# Reshaping a Minibinder for an HNH Endonuclease

The binder covers a patch of its target, an HNH endonuclease, where two helices and a neighboring loop come together. One of these helices is rich in lysine and also offers a phenylalanine and a tyrosine. The other brings acidic, polar and greasy side chains, while the loop contributes two methionines. A good partner therefore has to satisfy positive charge and greasy surface side by side. HNH endonucleases are a family of enzymes that cut DNA, and the chain used here may be just one domain of the protein.

Target sequence: MTPKKKDRITSIKNSSKKKKLENPDLSGFFRLMLEELSTIRMSMTGKAIHFPTVCNVCHILPKRLYKSVATCRDNIVFLHESEHTVFDMYLDRMEFDKLETEFPFVWKYAVKKVLDMESRGMIKERGRLIIEIIDRYDRRKD

Starting binder sequence, 72 residues: DNFDRFRDFFDLAEEQIRKFKDPELRRRNRRILEEFRERMAAATPEEAEDIFPDLYDFMRDLVAAVKAERRR

The target's lysine-rich helix presents Phe105, Lys108, Tyr109, Lys112 and Lys113. The other helix presents Glu35, Glu36, Thr39 and Ile40, and the loop runs from Met42 to Gly46. The binder meets them with its helix 1 and helix 3. In helix 1, Arg5 and Phe6 reach the target's Phe105, while Asp8, Phe9 and Leu12 lie near Met42. Helix 3 supplies most of the charged contacts.

Each mutant below is built on the working design, meaning the best one so far, and is compared with it. Structures and outcomes alike are computed: every gain or loss in binding is a prediction, and none has been measured.

## 1. Asp61Tyr

Problem: Position 61 of the binder is on helix 3. What happens when its small acid becomes a large aromatic residue, Asp61Tyr?

Solution: The mutation is expected to make little difference, so the working design stays as it is. Asp61 forms a salt bridge with the target's Arg73, and Tyr61 finds no steady partner to replace it. Nearby, the binder's Arg60 loses a backbone hydrogen bond to Arg73, and Lys67 loses one to Thr39. Since the predicted binding holds up anyway, the Arg73 salt bridge probably contributes little overall.

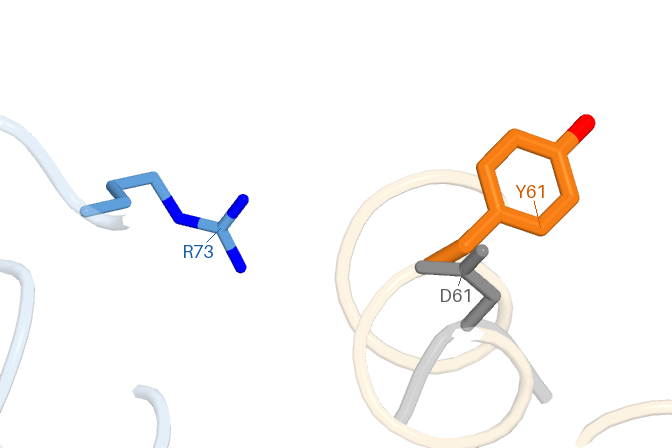
Asp61Tyr in close-up, with the old side chain in gray, the new one in orange and the target's Arg73 in blue. Only one of the repeated predictions is pictured each time, with dashes for its possible hydrogen bonds; a bond that most other predictions lack is treated as absent in the text.

## 2. Glu49Asp

Problem: Also on helix 3, binder residue 49 is acidic. Does the length of that acid matter, as tested by Glu49Asp?

Solution: Hardly at all: the mutant is expected to perform about as well as the working design, which is kept. Glu49 rests against the target's Phe105, and the shorter Asp49 does too, while also touching Lys108. The charge is unchanged and the main contact survives, which probably explains the even result.

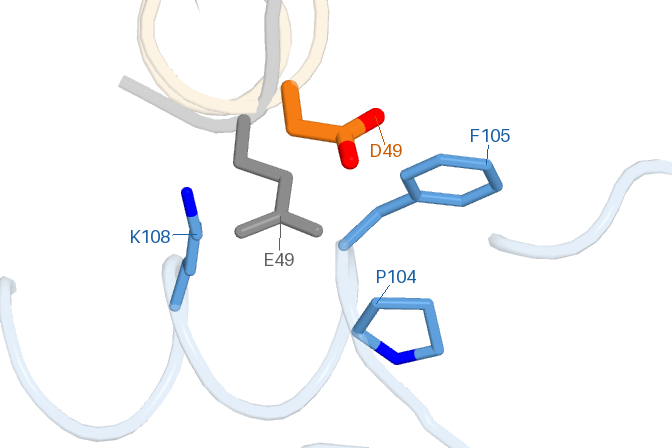
Glu49Asp in close-up, beside the target's Pro104, Phe105 and Lys108.

## 3. Asp57Tyr

Problem: Binder residue 57 lies further along helix 3. Can an aromatic ring take the place of its acid, in Asp57Tyr?

Solution: This mutation is expected to hurt badly, and it is not carried forward. Asp57 contacts the target's Tyr109, hydrogen-bonds to it and forms a salt bridge with Lys113. Tyr57 still lies against Tyr109, but both polar links are gone. The whole binder also shifts in the model: Arg5 and Phe6 come away from Phe105, and Leu12 from Ile40, although Pro53 gains a contact with Phe105. A likely reason is that a neutral ring cannot pair with the lysine's positive charge.

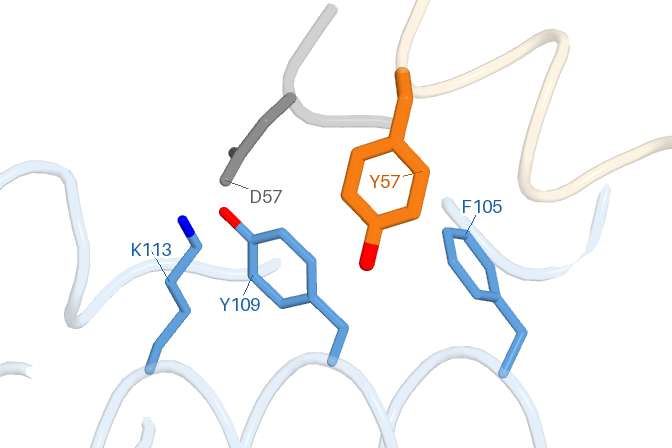
Asp57Tyr in close-up, with the target's Phe105, Tyr109 and Lys113.

## 4. Tyr56Lys

Problem: Next door on helix 3 is an aromatic residue, Tyr56. What if it becomes a long, positively charged chain, Tyr56Lys?

Solution: The mutant is expected to hurt binding severely, so the working design remains. Tyr56 sits against the target's Met44 and Tyr109. For Lys56 the model cannot settle on a trustworthy placement, so there are no new contacts to compare. The loss probably reflects a charged chain standing where an aromatic ring had met a methionine and a tyrosine.

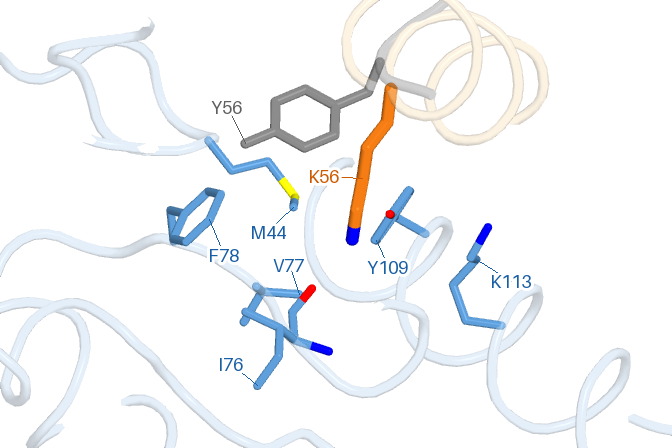
Tyr56Lys laid onto the earlier design's pose, near the target's Met44, Tyr109 and Lys113.

## 5. Asp57Ile

Problem: Position 57 again, this time with a greasy, branched side chain. Does Asp57Ile suit the spot?

Solution: It is expected to hurt, clearly though less drastically than tyrosine did here, and the mutation is dropped. Ile57 touches the target's Tyr109, Lys112 and Lys113, so contact itself is not lacking. What disappears is Asp57's hydrogen bond to Tyr109 and its salt bridge with Lys113. Further along the helix, Arg60 leaves Phe78, and Lys67 loses its contacts with Glu35 and Thr39. As with tyrosine, the missing negative charge is the likeliest culprit.

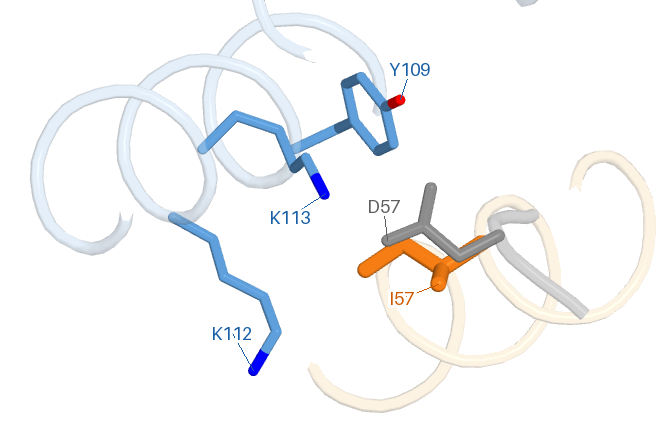
Asp57Ile in close-up, surrounded by the target's Tyr109, Lys112 and Lys113.

## 6. Tyr56Glu with Arg60Tyr

Problem: Two helix 3 positions change together here, Tyr56Glu and Arg60Tyr. One swaps a ring for an acid, the other a positive charge for a ring. How does the pair fare?

Solution: Together they are expected to hurt by a wide margin, and neither is kept. Tyr56 had been lying against the target's Met44 and Tyr109. Arg60 had been busier, with a salt bridge to Glu36, hydrogen bonds to Tyr109 and to the backbone of Arg73, and contact with Phe78, despite the like charge of Arg73 close by. The model gives no reliable placement for either new side chain. Losing the ring at 56 may well contribute, as it seemed to with lysine, but the pair cannot show how much each mutation costs.

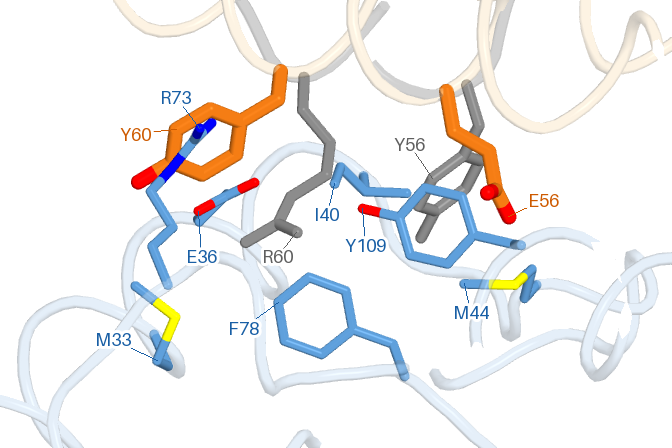
Tyr56Glu and Arg60Tyr laid onto the earlier design's pose, with the target's Glu36, Met44, Arg73 and Tyr109 among the residues drawn.

## 7. Pro53Leu with Lys67Asp

Problem: This mutant changes two more helix 3 residues, Pro53Leu and Lys67Asp. What do a greasier side chain and a reversed charge do together?

Solution: The net effect is expected to be negligible, and the working design is unchanged. Pro53 touches the target's Lys108, Tyr109 and Lys112; Leu53 keeps the first two and trades the third for Phe105. Lys67 had contacted Glu35 and hydrogen-bonded to Thr39, whereas Asp67 places a like charge near Glu35. One change could be offsetting the other, or both could be nearly neutral; the pair cannot tell these apart.

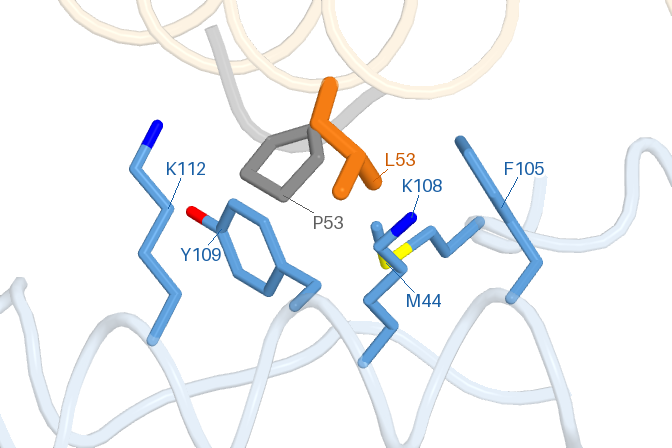
Pro53Leu in close-up, against the target's Phe105, Lys108, Tyr109 and Lys112.

## 8. Leu12Ile

Problem: On helix 1, binder residue 12 is greasy. Does the shape of the side chain matter if its character stays the same, as in Leu12Ile?

Solution: Apparently not, as the mutation is expected to leave binding essentially level. It is not adopted. Leu12 nestles against the target's Ile40 and Met42, and Ile12 touches the same two residues. The similar size and greasiness of the two side chains are probably enough to account for this.

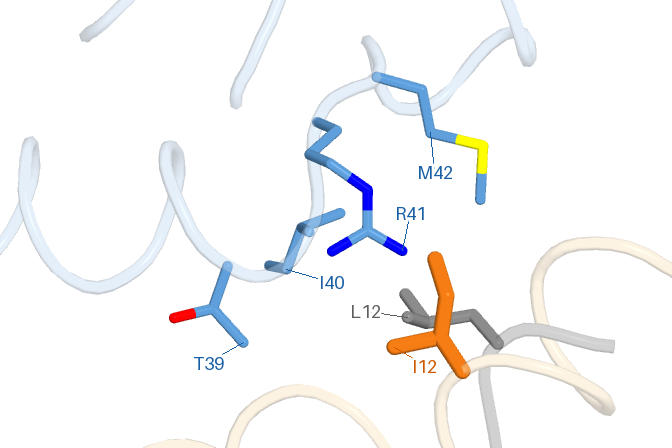
Leu12Ile in close-up, by the target's Ile40 and Met42.

## 9. Leu12Ala with Asp57Gly

Problem: What if two side chains are cut down at once, Leu12Ala on helix 1 and Asp57Gly on helix 3?

Solution: The combination is expected to hurt, and the working design stands. Ala12 no longer holds on to the target's Ile40 or Met42. Gly57 only grazes Tyr109, without the hydrogen bond or the salt bridge to Lys113 that Asp57 provides. Lost contact at both sites is a reasonable explanation, though the split between them is unknown.

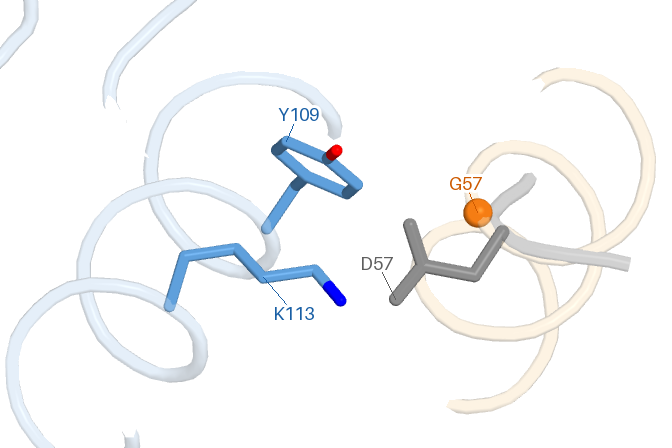
Asp57Gly in close-up, with the target's Tyr109 and Lys113.

## 10. Asp8Glu

Problem: Binder residue 8 is an acid on helix 1. Does Asp8Glu, which lengthens it, change anything?

Solution: Predicted binding is expected to stay about where it was, so the mutation is left out. Asp8 touches the target's Met42, and so does Glu8. With the same charge and the same partner, little change is unsurprising.

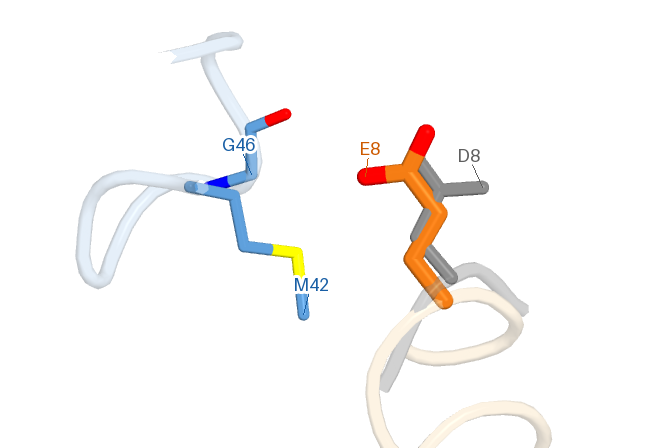
Asp8Glu in close-up, near the target's Met42 and Gly46.

## 11. Glu15Arg with Phe52Leu

Problem: Here a charge flips on helix 1, Glu15Arg, while an aromatic side chain on helix 3 becomes a smaller greasy one, Phe52Leu. What is the combined effect?

Solution: The two together are expected to be neutral, and neither joins the working design. Residue 15 has no steady contact with the target in either form. Phe52 touches Met44 and Phe105, and Leu52 keeps only Phe105. Around that same Phe105, Phe9 and Pro53 move in as Phe6 and Glu49 move out. Asp57 also loses its hydrogen bond to Tyr109. The exchange of greasy neighbors may balance the books.

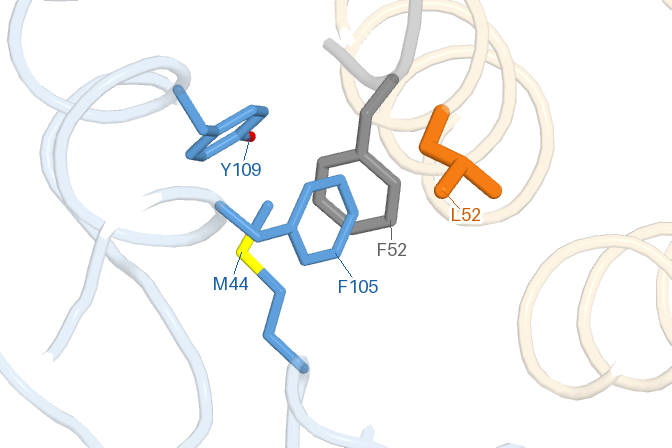
Phe52Leu in close-up, facing the target's Met44, Phe105 and Tyr109.

## 12. Phe52Leu

Problem: What does Phe52Leu do by itself, with Glu15 left alone?

Solution: On its own, too, it is expected to be about neutral, and the working design keeps Phe52. Leu52 again holds Phe105 and gives up Met44. Phe9 and Pro53 gain contact with Phe105, Phe6 and Glu49 lose it, and Pro53 parts from Lys108. Leucine is still greasy, which is probably sufficient beside Phe105.

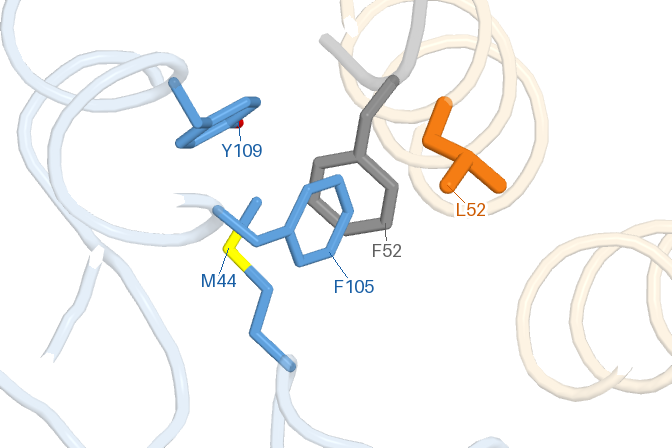
Phe52Leu as a single mutation, with the target's Met44, Phe105 and Tyr109.

## 13. Asp8Gln

Problem: Back at position 8 on helix 1, does the negative charge itself matter? Asp8Gln removes it but keeps a polar side chain.

Solution: The mutant is expected to match the working design closely, and it is not carried forward. Gln8 touches the target's Met42, just as Asp8 does. Methionine is uncharged, so a charge facing it probably has little to offer.

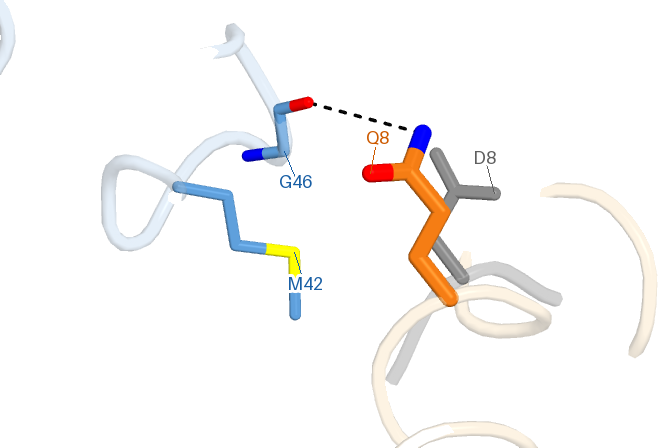
Asp8Gln in close-up, next to the target's Met42 and Gly46.

## 14. Phe9Pro

Problem: Binder residue 9, in helix 1, is aromatic. Can it become the compact, rigid residue in Phe9Pro?

Solution: The mutation is expected to hurt, and Phe9 stays. Phe9 covers the target's Met42 and Met44, while Pro9 has no steady contact at all. Over on helix 3, Arg60 loses its backbone hydrogen bond to Arg73. Proline lacks the aromatic surface that met the two methionines, which probably explains much of the drop.

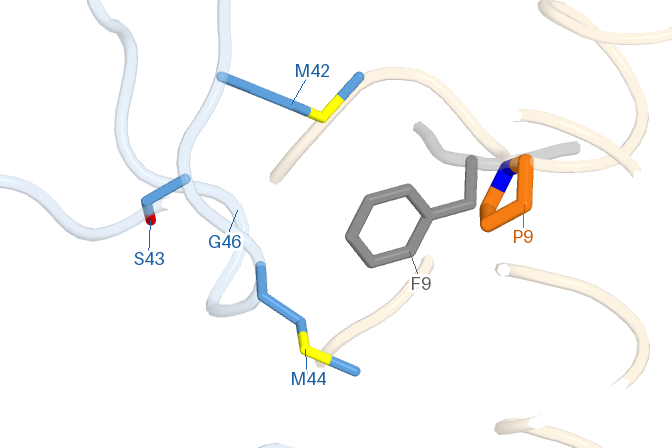
Phe9Pro in close-up, near the target's Met42, Ser43, Met44 and Gly46.

## 15. Ala48Leu with Asp57Ile

Problem: Asp57Ile returns, now paired with Ala48Leu, which enlarges a small residue near the start of the same helix. What does the pair do?

Solution: It is expected to hurt severely, and both mutations are discarded. Ala48 makes only a light touch on the target's Phe105, while Asp57 holds Tyr109 and Lys113. Neither replacement can be placed with confidence. Asp57Ile alone was already predicted to be harmful, so it likely contributes here; whether Ala48Leu adds to the damage is untested.

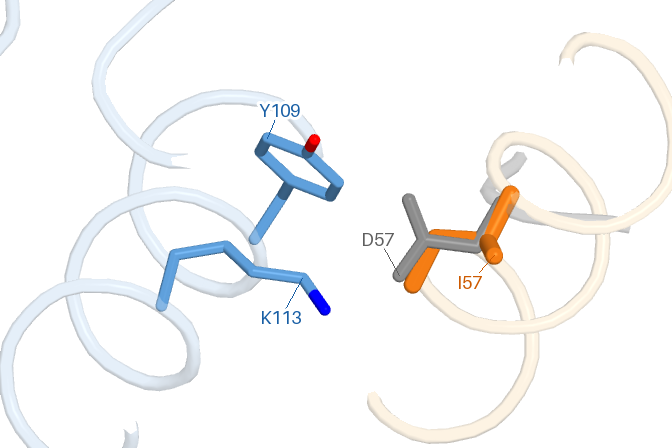
Asp57Ile, from the pair with Ala48Leu, beside the target's Tyr109 and Lys113.

## 16. Ala64Asn

Problem: Binder residue 64, on helix 3, is small and nonpolar. What does a polar side chain do there, in Ala64Asn?

Solution: It is expected to help, plainly, and Ala64Asn enters the working design. Ala64 has no steady contact with the target, and Asn64 makes a faint one with Glu36 and Arg73. Elsewhere there are losses: Arg60 gives up its backbone hydrogen bond to Arg73 and its contact with Phe78, and Lys67 its hydrogen bond to Thr39. A polar side chain may suit these charged neighbors better, but the contacts alone do not really account for the gain.

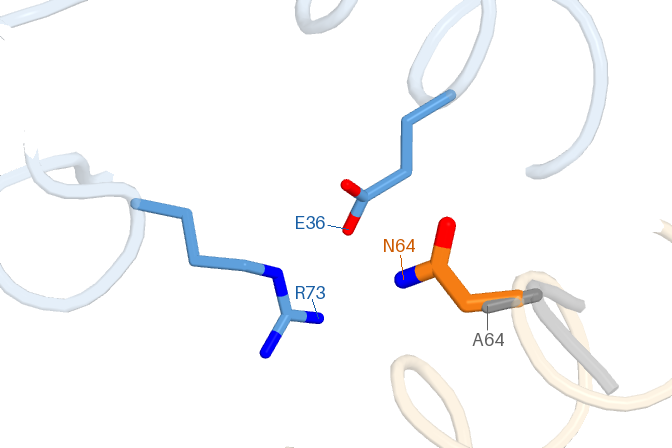
Ala64Asn in close-up, with the target's Glu36 and Arg73.

## 17. Phe9His with Glu49Leu

Problem: With Asn64 in place, two positions change at once: Phe9His on helix 1 and Glu49Leu on helix 3. How does a more polar ring combine with a greasier neighbor for the lysine-rich helix?

Solution: The pair is expected to help, again plainly, and both mutations are carried forward. In the Asn64 design, Phe9 touches the target's Met42, Met44 and Gly46. His9 keeps Met42, and its side chain hydrogen-bonds to the backbone of Met44. Leu49 touches Pro104, Phe105 and Lys108, exactly as Glu49 did. A ring that is both aromatic and polar may suit this loop, and a greasy residue may suit Phe105, but the two effects were never separated.

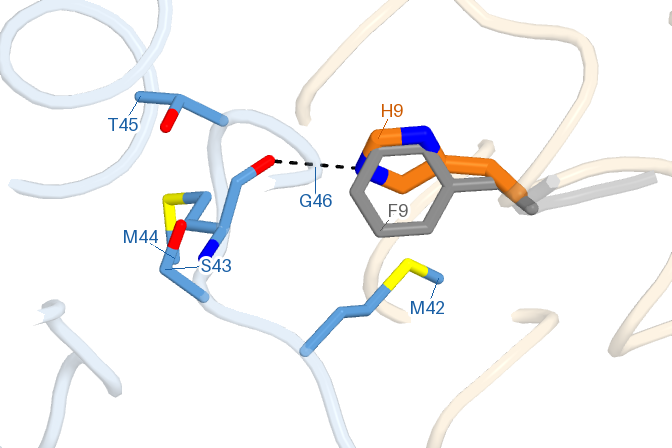
Phe9His in close-up, at the target's loop from Met42 to Gly46.

## The best design

The last mutant is the best overall. It carries Phe9His, Glu49Leu and Ala64Asn, and is expected to bind far better than the starting design. Its modelled interface is a confident one, in which Lys67 also forms a salt bridge with the target's Glu35.

Final binder sequence: DNFDRFRDHFDLAEEQIRKFKDPELRRRNRRILEEFRERMAAATPEEALDIFPDLYDFMRDLVNAVKAERRR

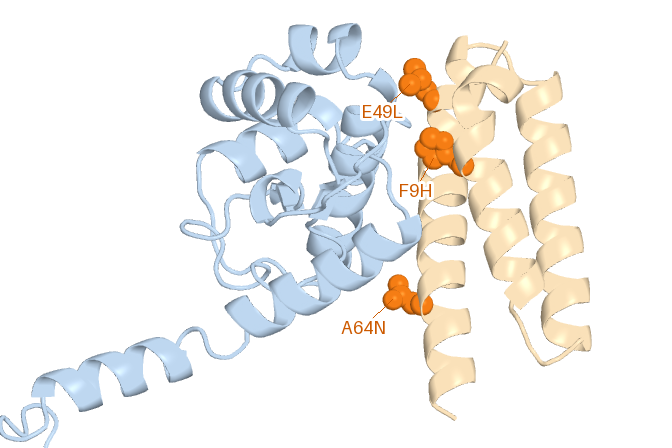
The whole final complex, with the target in pale blue, the binder in pale orange and the mutated side chains as orange spheres.

## What this target wants from a binder

The predictions favor an acid at position 57 above all. Tyrosine and isoleucine each hurt there alone, and glycine and isoleucine were part of harmful pairs. The salt bridge with the target's Lys113 may matter more than the hydrogen bond to Tyr109, since one neutral mutant lost only the latter. Asp50 and Asp54 also pair with lysines, 108 and 112, but were never varied.

Position 56 favors an aromatic side chain against Met44 and Tyr109. Lysine is predicted to be very costly, and glutamate appeared in an equally poor pair. Arg60 looks worth keeping for its links to Glu36, Tyr109 and Arg73, although it was changed only in that pair.

Around the methionine loop, position 9 favors a ring: proline is expected to hurt, while histidine belongs to a helpful pair. Position 12 accepts leucine or isoleucine, and trimming it to alanine is a risk seen only in combination. Position 8 tolerates aspartate, glutamate or glutamine, all of which touch Met42.

Near Phe105, position 52 takes phenylalanine or leucine equally well. Position 49 accepts either acid, and leucine there is promising but not proven alone. Asparagine at 64 is the one single mutation predicted to help, for reasons the contacts leave partly open.

What to avoid, on these predictions, is removing the acid that faces Lys113, putting a charge in place of Tyr56, or leaving the methionine loop without a side chain to cover it.